Target, a helix-hairpin-helix domain-containing protein from Pseudenhygromyxa sp. WMMC2535: MDPGSLAALDQVVDVNAASAEELTSLPGIGPKRAAAIIAARPFARVDELTRVRGVGPKTLARVRARARVGVPADPAPALPPLHSRTE

Starting antibody Fv: VH: QVQLVQSGAEVKETGESLNISCKVSGNTSTVKEISWVRQMPGNGLEWMGRINPKFSKTNYRPSFQGHVTISADKSTSTAYLQWRSLKASDTAMYYCARHTWIDVDGGIEVDVIDIWGQGTMVTVSS VL: EIVMTQSPLTLPVTPGAPASISCRSSQSLLYSDGLNYLDWYLQKPGQSPQLLIYLASNRFSGVPDRFSGSGSGTDFTLKISRVEAEDVGVYYCMQDLKGPDFGQGTRLEIK

Backbone model:
């Protein structure tokens, strides 16, 4: 296994900050689903990935070991998402 | 064996408020979202909006945005459709319906609307 | 919003004869995952709607095999190979690619 593949197997992906390429390292997440994840940001928790078309409980279980929700690296003075913050 | 049981028929006047309910019985873990669908007398089905109760996220058809409120109470497994001020044109049958996940080939998970409540008839007189 | 147009709007059928209902969408329902987000419902007289077909061609659990769905993109068809008295009602197509939109319905009648 090449060094990039070994790093991908061990690396935790931040679903709020990761690049599309990094998101595709998650099982069951192809380029289209990665773009859909980015468009649906932010996520309050990993379970919220099921808002993305094609991602249900089984896909969620596959990605959970390597997915996390992180803090945005440098928060802009942008408005918060319209939806609830009580999750 | 999930069931959606809706509140009873309502007879109201223009300008009154109303809250109708949709109680989910059985295994609530299978509920992705609850939709509300309107059927005016003699007419077809019209999707109004939906709620994901796990994340408290709602989506509305634009024509209903601001006229109705969709909410849910997870502790009672109940979704609600609310009007602050009814119009005569709100006279209709209202259905709630469950979205659930279905597995399809290729590891893709989609949702379908598979279970519907019995309907709540709302009559609004001017 | 995606405009869903059904034809015919009323379909009288002799018992035992085949029936065919057309549904056309104003936008393609074929998503990048290769799936068509088009479902079919039946509302029998006095009843709530029930799911018949999902993703254009998949029969829902418990739906008789005389019902079949086909089509892709913008043109879809529901077929009933042999109409029975219990099939009377209004048939709706529905897209769920961009928030649901129903067709106007096709009323199937026994003549």

The site is largely basic. Its helical parts are Pro31 to Arg33, Asp47, Glu48, Thr50, Arg51, Pro57 to Thr59 and Arg62, and its loops supply Gly28 to Gly30, Arg45 and Val52 to Gly56. Antibody residues are marked HC (heavy chain) or LC (light chain) and numbered sequentially along each chain; unmarked residues are the target's.

At the start, CDR-H2 lies against Arg45, Asp47, Glu48 and Arg51, CDR-H3 covers Gly54 to Thr59, and the light chain meets Lys32 and Arg53. Each round alters the template, the best design so far, and is compared with it. All structures and outcomes here come from computation, and none has been measured.

Round 1 makes LC S32D and LC Y37W in CDR-L1, and the pair is expected to enhance affinity. LC Ser32 only rested against Lys32, whereas the aspartate hydrogen-bonds to the backbone of Gly30, Lys32 and Arg33. A carboxylate plausibly suits this spot because amide groups are exposed where a helix begins. LC Trp37 keeps the tyrosine's contact with Arg53 and also reaches Gly54. The pose shifts, giving HC Glu33 a salt bridge to Arg53 and costing HC Lys54 its bridge to Asp47. Both changes enter the template, with their separate shares unknown.

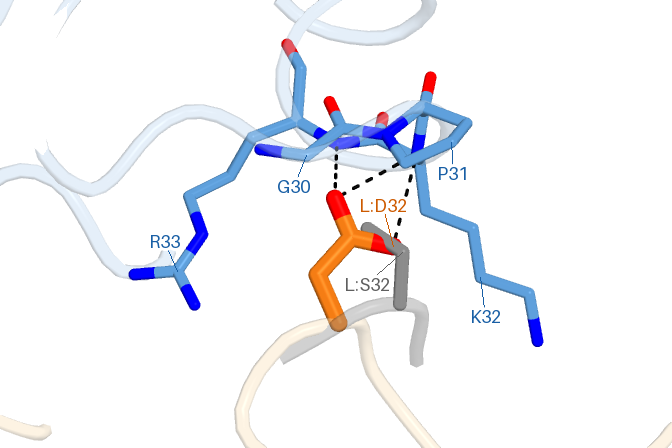
LC S32D beside Gly30 to Arg33, with the old binder laid onto the new pose; old side chains are gray, new ones orange and target residues blue. Each close-up shows one of several predicted models, with close polar atoms joined by dashes; the text counts only contacts that most of the models share.

Round 2 tries HC R50K with LC D32A, and the predicted effect is strongly negative. Alanine still touches Lys32 but cannot accept the backbone hydrogen bonds. HC Arg50, in CDR-H2, sat near the like-charged Arg53, and the lysine makes no steady contact. Any relief from repulsion seems outweighed, as Arg53 also loses its contacts with HC Glu33 and HC Asp111.

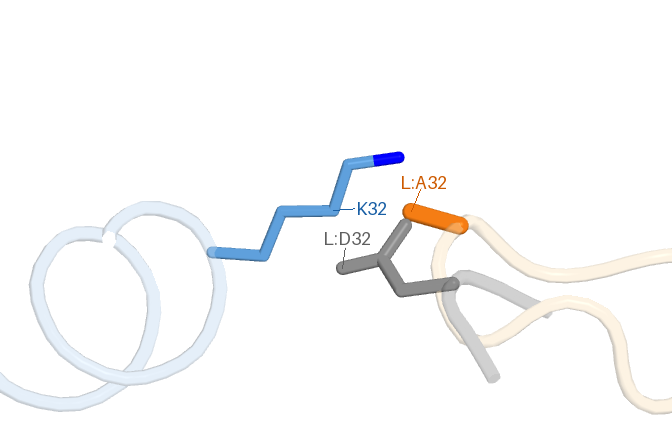
LC D32A next to Lys32, with the old binder laid onto the new pose.

Round 3 pairs HC F55Y with LC D32S and gives a much poorer predicted binder. The complex cannot be placed reliably, so the new contacts are unknown. In the template, HC Phe55 of CDR-H2 lies against Arg45, Asp47, Glu48 and Arg51. Tyrosine adds a hydroxyl there, while the return to serine removes the light-chain carboxylate that held the helix backbone.

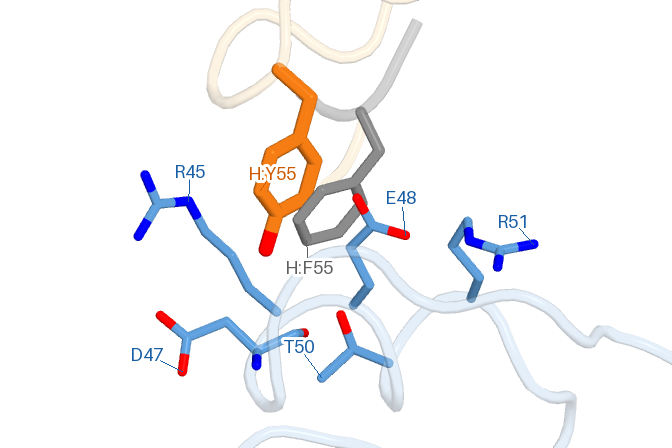
HC F55Y with Arg45, Asp47, Glu48, Thr50 and Arg51.

In round 4, HC R50I and HC F55L are predicted to impair binding severely, and no dependable pose emerges. Both put branched aliphatic side chains into CDR-H2, replacing an arginine near Arg53 and a flat ring against the helix at Asp47. Either loss of shape could matter.

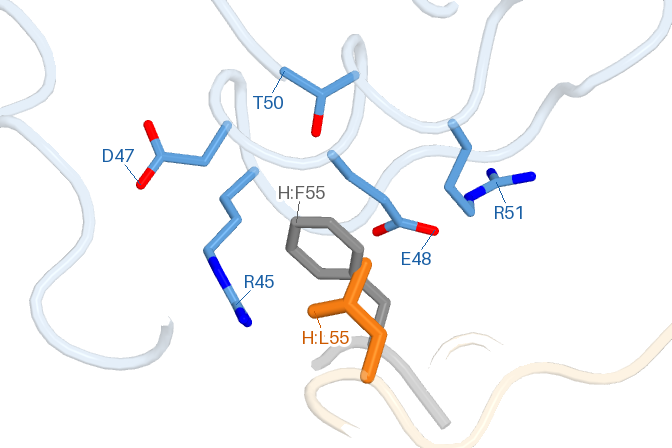
HC F55L laid onto the template's pose, near Arg45, Asp47, Glu48, Thr50 and Arg51.

Round 5 combines HC F55Y with LC D96N, and the modelled interface deteriorates sharply. Again the binding mode is uncertain. LC Asp96 in CDR-L3 formed a salt bridge with Arg53, which the similarly shaped but neutral asparagine cannot do. That is a plausible cause, though the tyrosine may contribute.

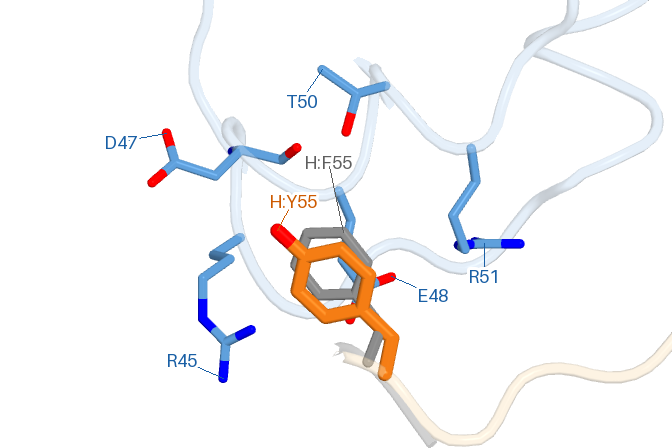
HC F55Y in front of Arg45, Asp47, Glu48, Thr50 and Arg51.

Round 6 takes HC F55Y with HC W101F, leaving predicted affinity about the same. HC Tyr55 stays against Glu48 and Arg51 and hydrogen-bonds to the Asp47 backbone. In CDR-H3, HC Phe101 keeps the tryptophan's contacts with Gly56 and Pro57 and trades Thr50 for Val55. HC Asp111 gains a hydrogen bond to the Gly54 backbone. Tyrosine can therefore be accommodated, which casts suspicion on its partners in rounds 3 and 5. The template is unchanged.

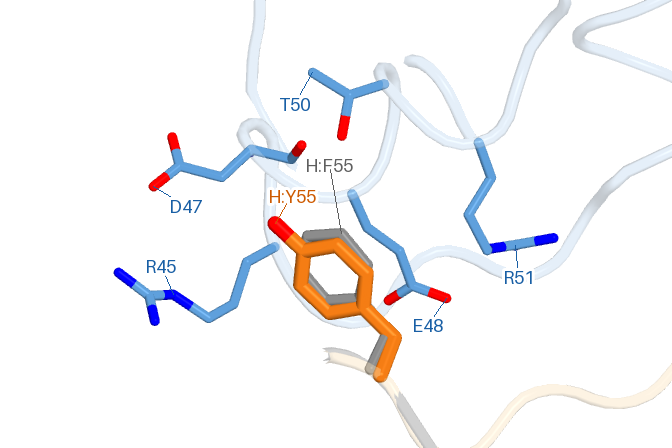
HC F55Y alongside Arg45, Asp47, Glu48, Thr50 and Arg51.

Round 7 brings HC V31T, LC Y31S and LC D32N, which together are expected to reduce affinity greatly. HC position 31, in CDR-H1, has no steady contact before or after. LC Tyr31 lay against Lys32, Arg33 and Arg53 and hydrogen-bonded to the Arg53 backbone, and the small serine keeps none of this. LC Asn32 contacts only Lys32. The pose moves and HC Glu33 loses its salt bridge, suggesting that CDR-L1 helps set the orientation of the whole Fv.

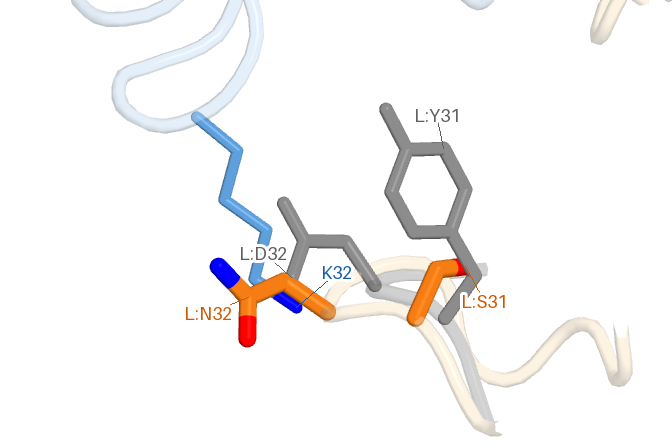
LC D32N and LC Y31S near Lys32, with the old binder laid onto the new pose.

With LC L30Y and LC L97F, round 8 yields a poorer predicted binder. LC Leu30 had a backbone hydrogen bond with Lys32, which the tyrosine only grazes. In CDR-L3, LC Phe97 reaches Ala36 where the leucine brushed Arg53. New contacts appear, including HC Lys32 against Arg51, but the bridge from HC Glu33 to Arg53 disappears. The larger rings may disturb the fit around that arginine.

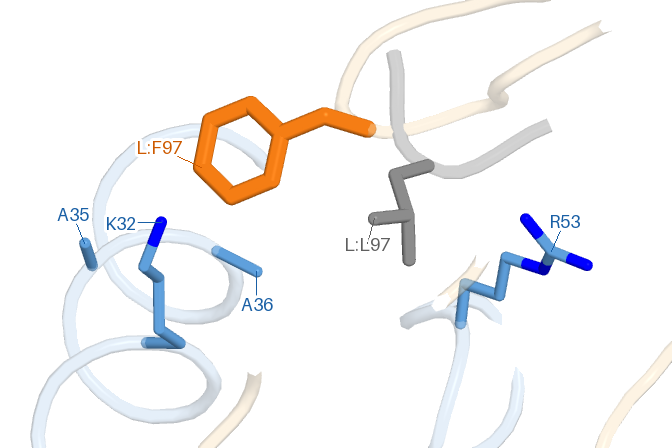
LC L97F with Lys32, Ala35, Ala36 and Arg53.

Round 9 tests HC F55L and LC D32V, with a strongly negative predicted effect. HC Leu55 stays on Asp47 and Glu48 and has a backbone hydrogen bond with Arg45, but loses Arg51. Valine, lacking a polar side chain, leaves the start of the helix for Ala35 and Ala36. The pose shifts, and HC Glu33 again parts from Arg53. The new hydrophobic contact appears to be a poor trade for the aspartate's hydrogen bonds.

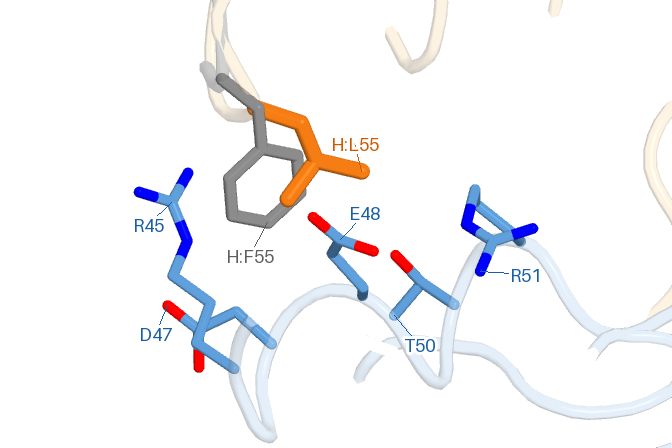
HC F55L near Arg45, Asp47, Glu48, Thr50 and Arg51, with the old binder laid onto the new pose.

Round 10 introduces HC D103G and LC Y31R. Binding is predicted to be badly impaired, and the Fv finds no well-defined position. Glycine removes a CDR-H3 salt bridge to Lys58, while arginine puts a positive charge where the tyrosine ring lay among Lys32, Arg33 and Arg53. Both probably worsen the charge match with this basic surface.

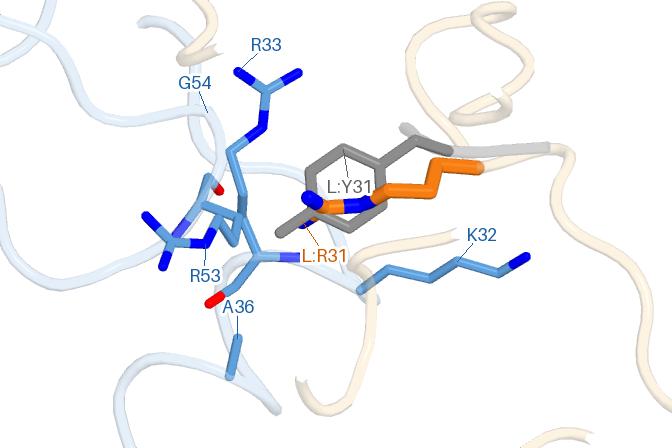
LC Y31R laid onto the template's pose, among Lys32, Arg33, Ala36, Arg53 and Gly54.

In round 11, with HC G107S and LC D33Y, the modelled interface improves. HC Gly107 in CDR-H3 only skimmed Lys58 and Arg62, and the serine has a backbone hydrogen bond with Arg62. LC Asp33 made little contact with Arg33, whereas the tyrosine lies against Gly28. Giving up a loosely engaged charge for a ring on an exposed glycine may be worthwhile. HC Lys32 also gains contact with Arg51 and a hydrogen bond to the Val52 backbone, while HC Lys57 loses its salt bridge to Glu48. Both changes are carried forward.

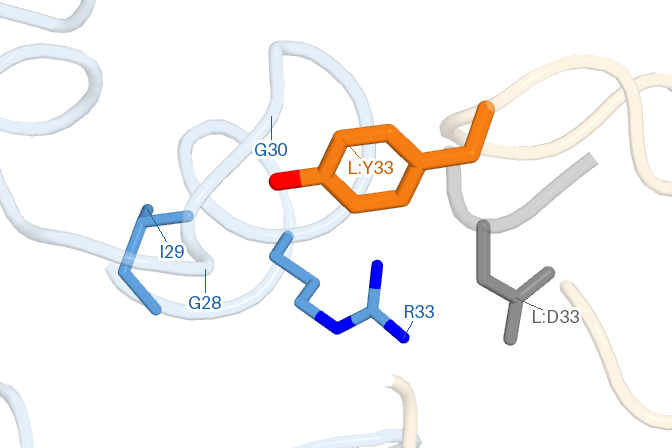
LC D33Y beside Gly28, Ile29, Gly30 and Arg33.

Round 12 makes HC W101M, HC I108Y and LC L97Q, and the result is a better predicted binder. HC Trp101 covered Gly56 and Pro57 and hydrogen-bonded to the Val55 backbone. The flexible methionine instead lies along Gly54, Val55 and Gly56. HC Lys32 gains hydrogen bonds to the Thr50 and Val55 backbone, perhaps using room the indole has vacated. HC Tyr108 remains marginal, brushing Arg33 and now Arg62, and LC Gln97 lightly meets Lys32 and Arg53 where the leucine had no steady contact. All three join the template, with no one change isolated.

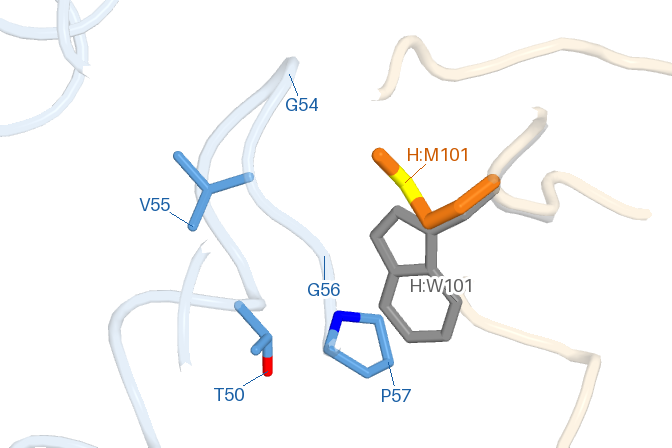
HC W101M with Thr50 and Gly54 to Pro57.

Round 13 applies HC R50K, HC F55I and HC Y108F, and a large drop in affinity is expected. HC Arg50 had come to rest against Arg53; lysine keeps the like charge nearby without that contact. Flat guanidinium groups can stack despite their charge, which might explain the difference. HC Ile55 retains Glu48 and Arg51 but loses Asp47, and HC Phe108 is as peripheral as the tyrosine. Farther off, LC Asp32 loses a salt bridge to Arg33.

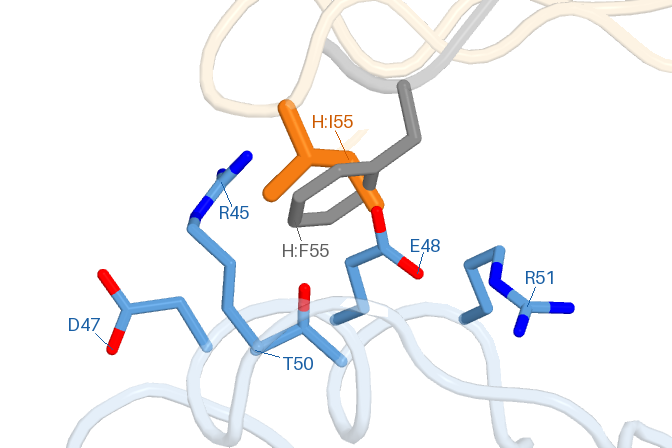
HC F55I facing Arg45, Asp47, Glu48, Thr50 and Arg51.

Round 14 couples HC E109M with LC Y31R and is predicted to impair binding heavily, leaving no trustworthy pose. HC Glu109 in CDR-H3 hydrogen-bonded to the backbone of Gly56, Lys58 and Thr59 and to the Thr59 side chain, capping the start of another helix. Methionine has similar reach but no carboxylate. The arginine again replaces a ring surrounded by basic residues, so either change could be responsible.

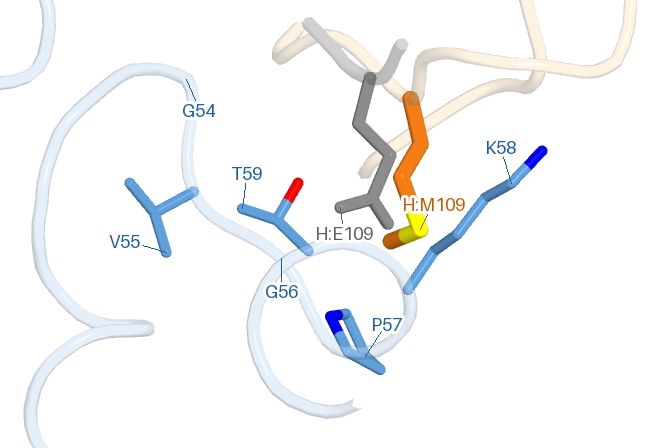
HC E109M laid onto the template's pose, beside Gly54 to Thr59.

For HC E109T with LC Q97L in round 15, the predicted effect is also strongly negative, and the arrangement of the complex is unresolved. Threonine can hydrogen-bond but is short and neutral. LC Gln97 only brushed Lys32 and Arg53, and leucine occupied that position in earlier templates, so the lost glutamate is the likelier cause.

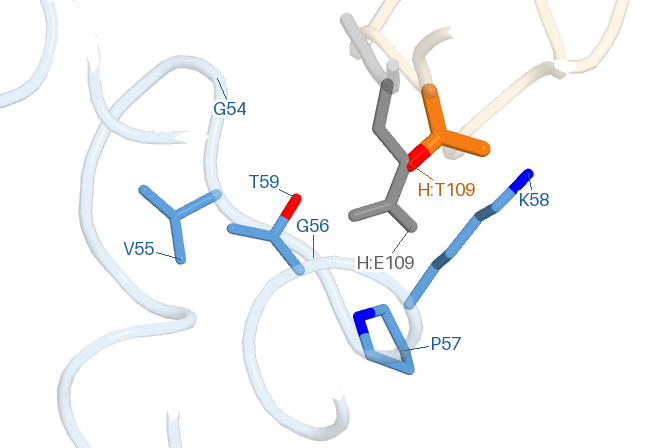
HC E109T laid onto the template's pose, beside Gly54 to Thr59.

Round 16 makes HC K32E and HC M101F, and the modelled interface deteriorates markedly. HC Lys32 in CDR-H1 hydrogen-bonded to the backbone of Thr50, Val52 and Val55, while the glutamate merely grazes Thr50. Although Arg53 is close, the immediate partners are presumably carbonyl oxygens, which suit an ammonium group and repel a carboxylate. HC Phe101 exchanges the methionine's Gly54 contact for Pro57. Phenylalanine was tolerated in round 6, so the charge reversal is the stronger suspect.

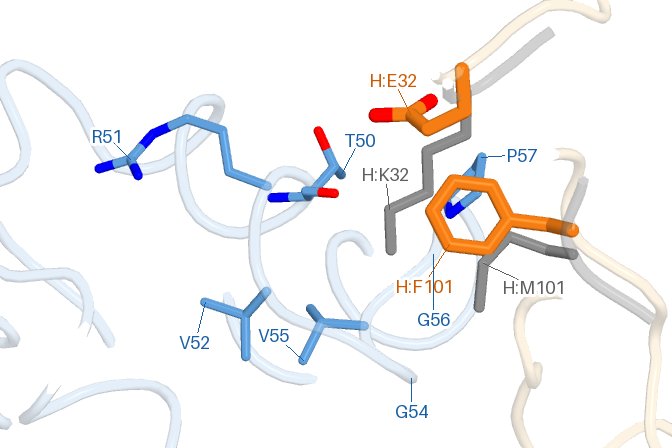
HC M101F and HC K32E with Thr50 to Val52 and Gly54 to Pro57.

Round 17 tries HC F55S and HC H99Q, giving a far poorer predicted binder. Serine keeps none of the ring's steady contacts with Asp47, Glu48 and Arg51. HC His99 in CDR-H3 hydrogen-bonded to Arg53, which glutamine scarcely reaches. HC Lys32 also comes away from Arg51, so the hold on both arginines seems to loosen.

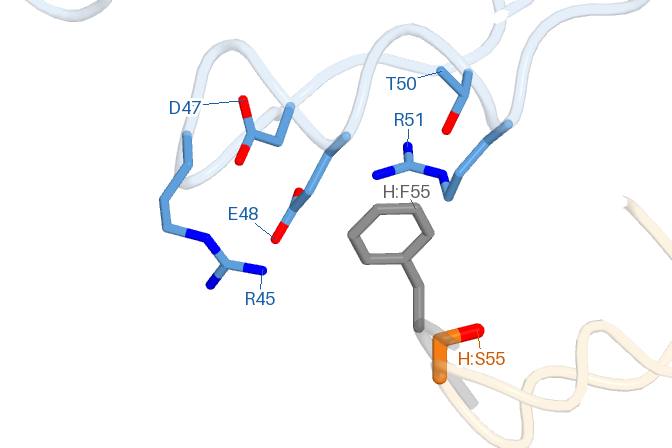
HC F55S opposite Arg45, Asp47, Glu48, Thr50 and Arg51.

The best design overall comes from round 12. It carries HC W101M, HC G107S, HC I108Y, LC S32D, LC D33Y, LC Y37W and LC L97Q, and is a far better predicted binder than the start, with a confidently modelled interface.

Final Fv: VH: QVQLVQSGAEVKETGESLNISCKVSGNTSTVKEISWVRQMPGNGLEWMGRINPKFSKTNYRPSFQGHVTISADKSTSTAYLQWRSLKASDTAMYYCARHTMIDVDGSYEVDVIDIWGQGTMVTVSS VL: EIVMTQSPLTLPVTPGAPASISCRSSQSLLYDYGLNWLDWYLQKPGQSPQLLIYLASNRFSGVPDRFSGSGSGTDFTLKISRVEAEDVGVYYCMQDQKGPDFGQGTRLEIK

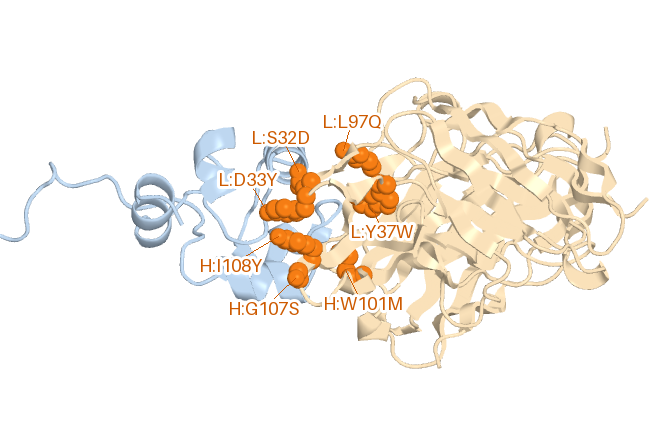
The whole final complex, with the target pale blue, the binder pale orange and side chains that differ from the start as orange spheres.

Because every round combines changes, the preferences at single positions are inferences. The predictions favor a binder that matches the target's exposed backbone as well as its charge. That means carboxylates at LC Asp32 and HC Glu109 for the helix starts near Gly30 and Gly56, and a lysine at HC position 32 for the backbone of Thr50, Val52 and Val55. Arg53 is best surrounded by acids (HC Glu33, HC Asp111, LC Asp96), rings (LC Tyr31, LC Trp37, HC His99) and HC Arg50, while HC Asp103 pairs with Lys58.

The predictions also favor an aromatic side chain at HC position 55 against Glu48 and Arg51, methionine at HC position 101 along Gly54 to Gly56, tyrosine at LC position 33 over Gly28, and serine at HC position 107 beside Arg62. They argue against neutralizing the engaged carboxylates, reversing the charge of HC Lys32, replacing HC Arg50 or HC His99, putting serine or arginine in place of LC Tyr31, and swapping HC Phe55 for an aliphatic or small residue.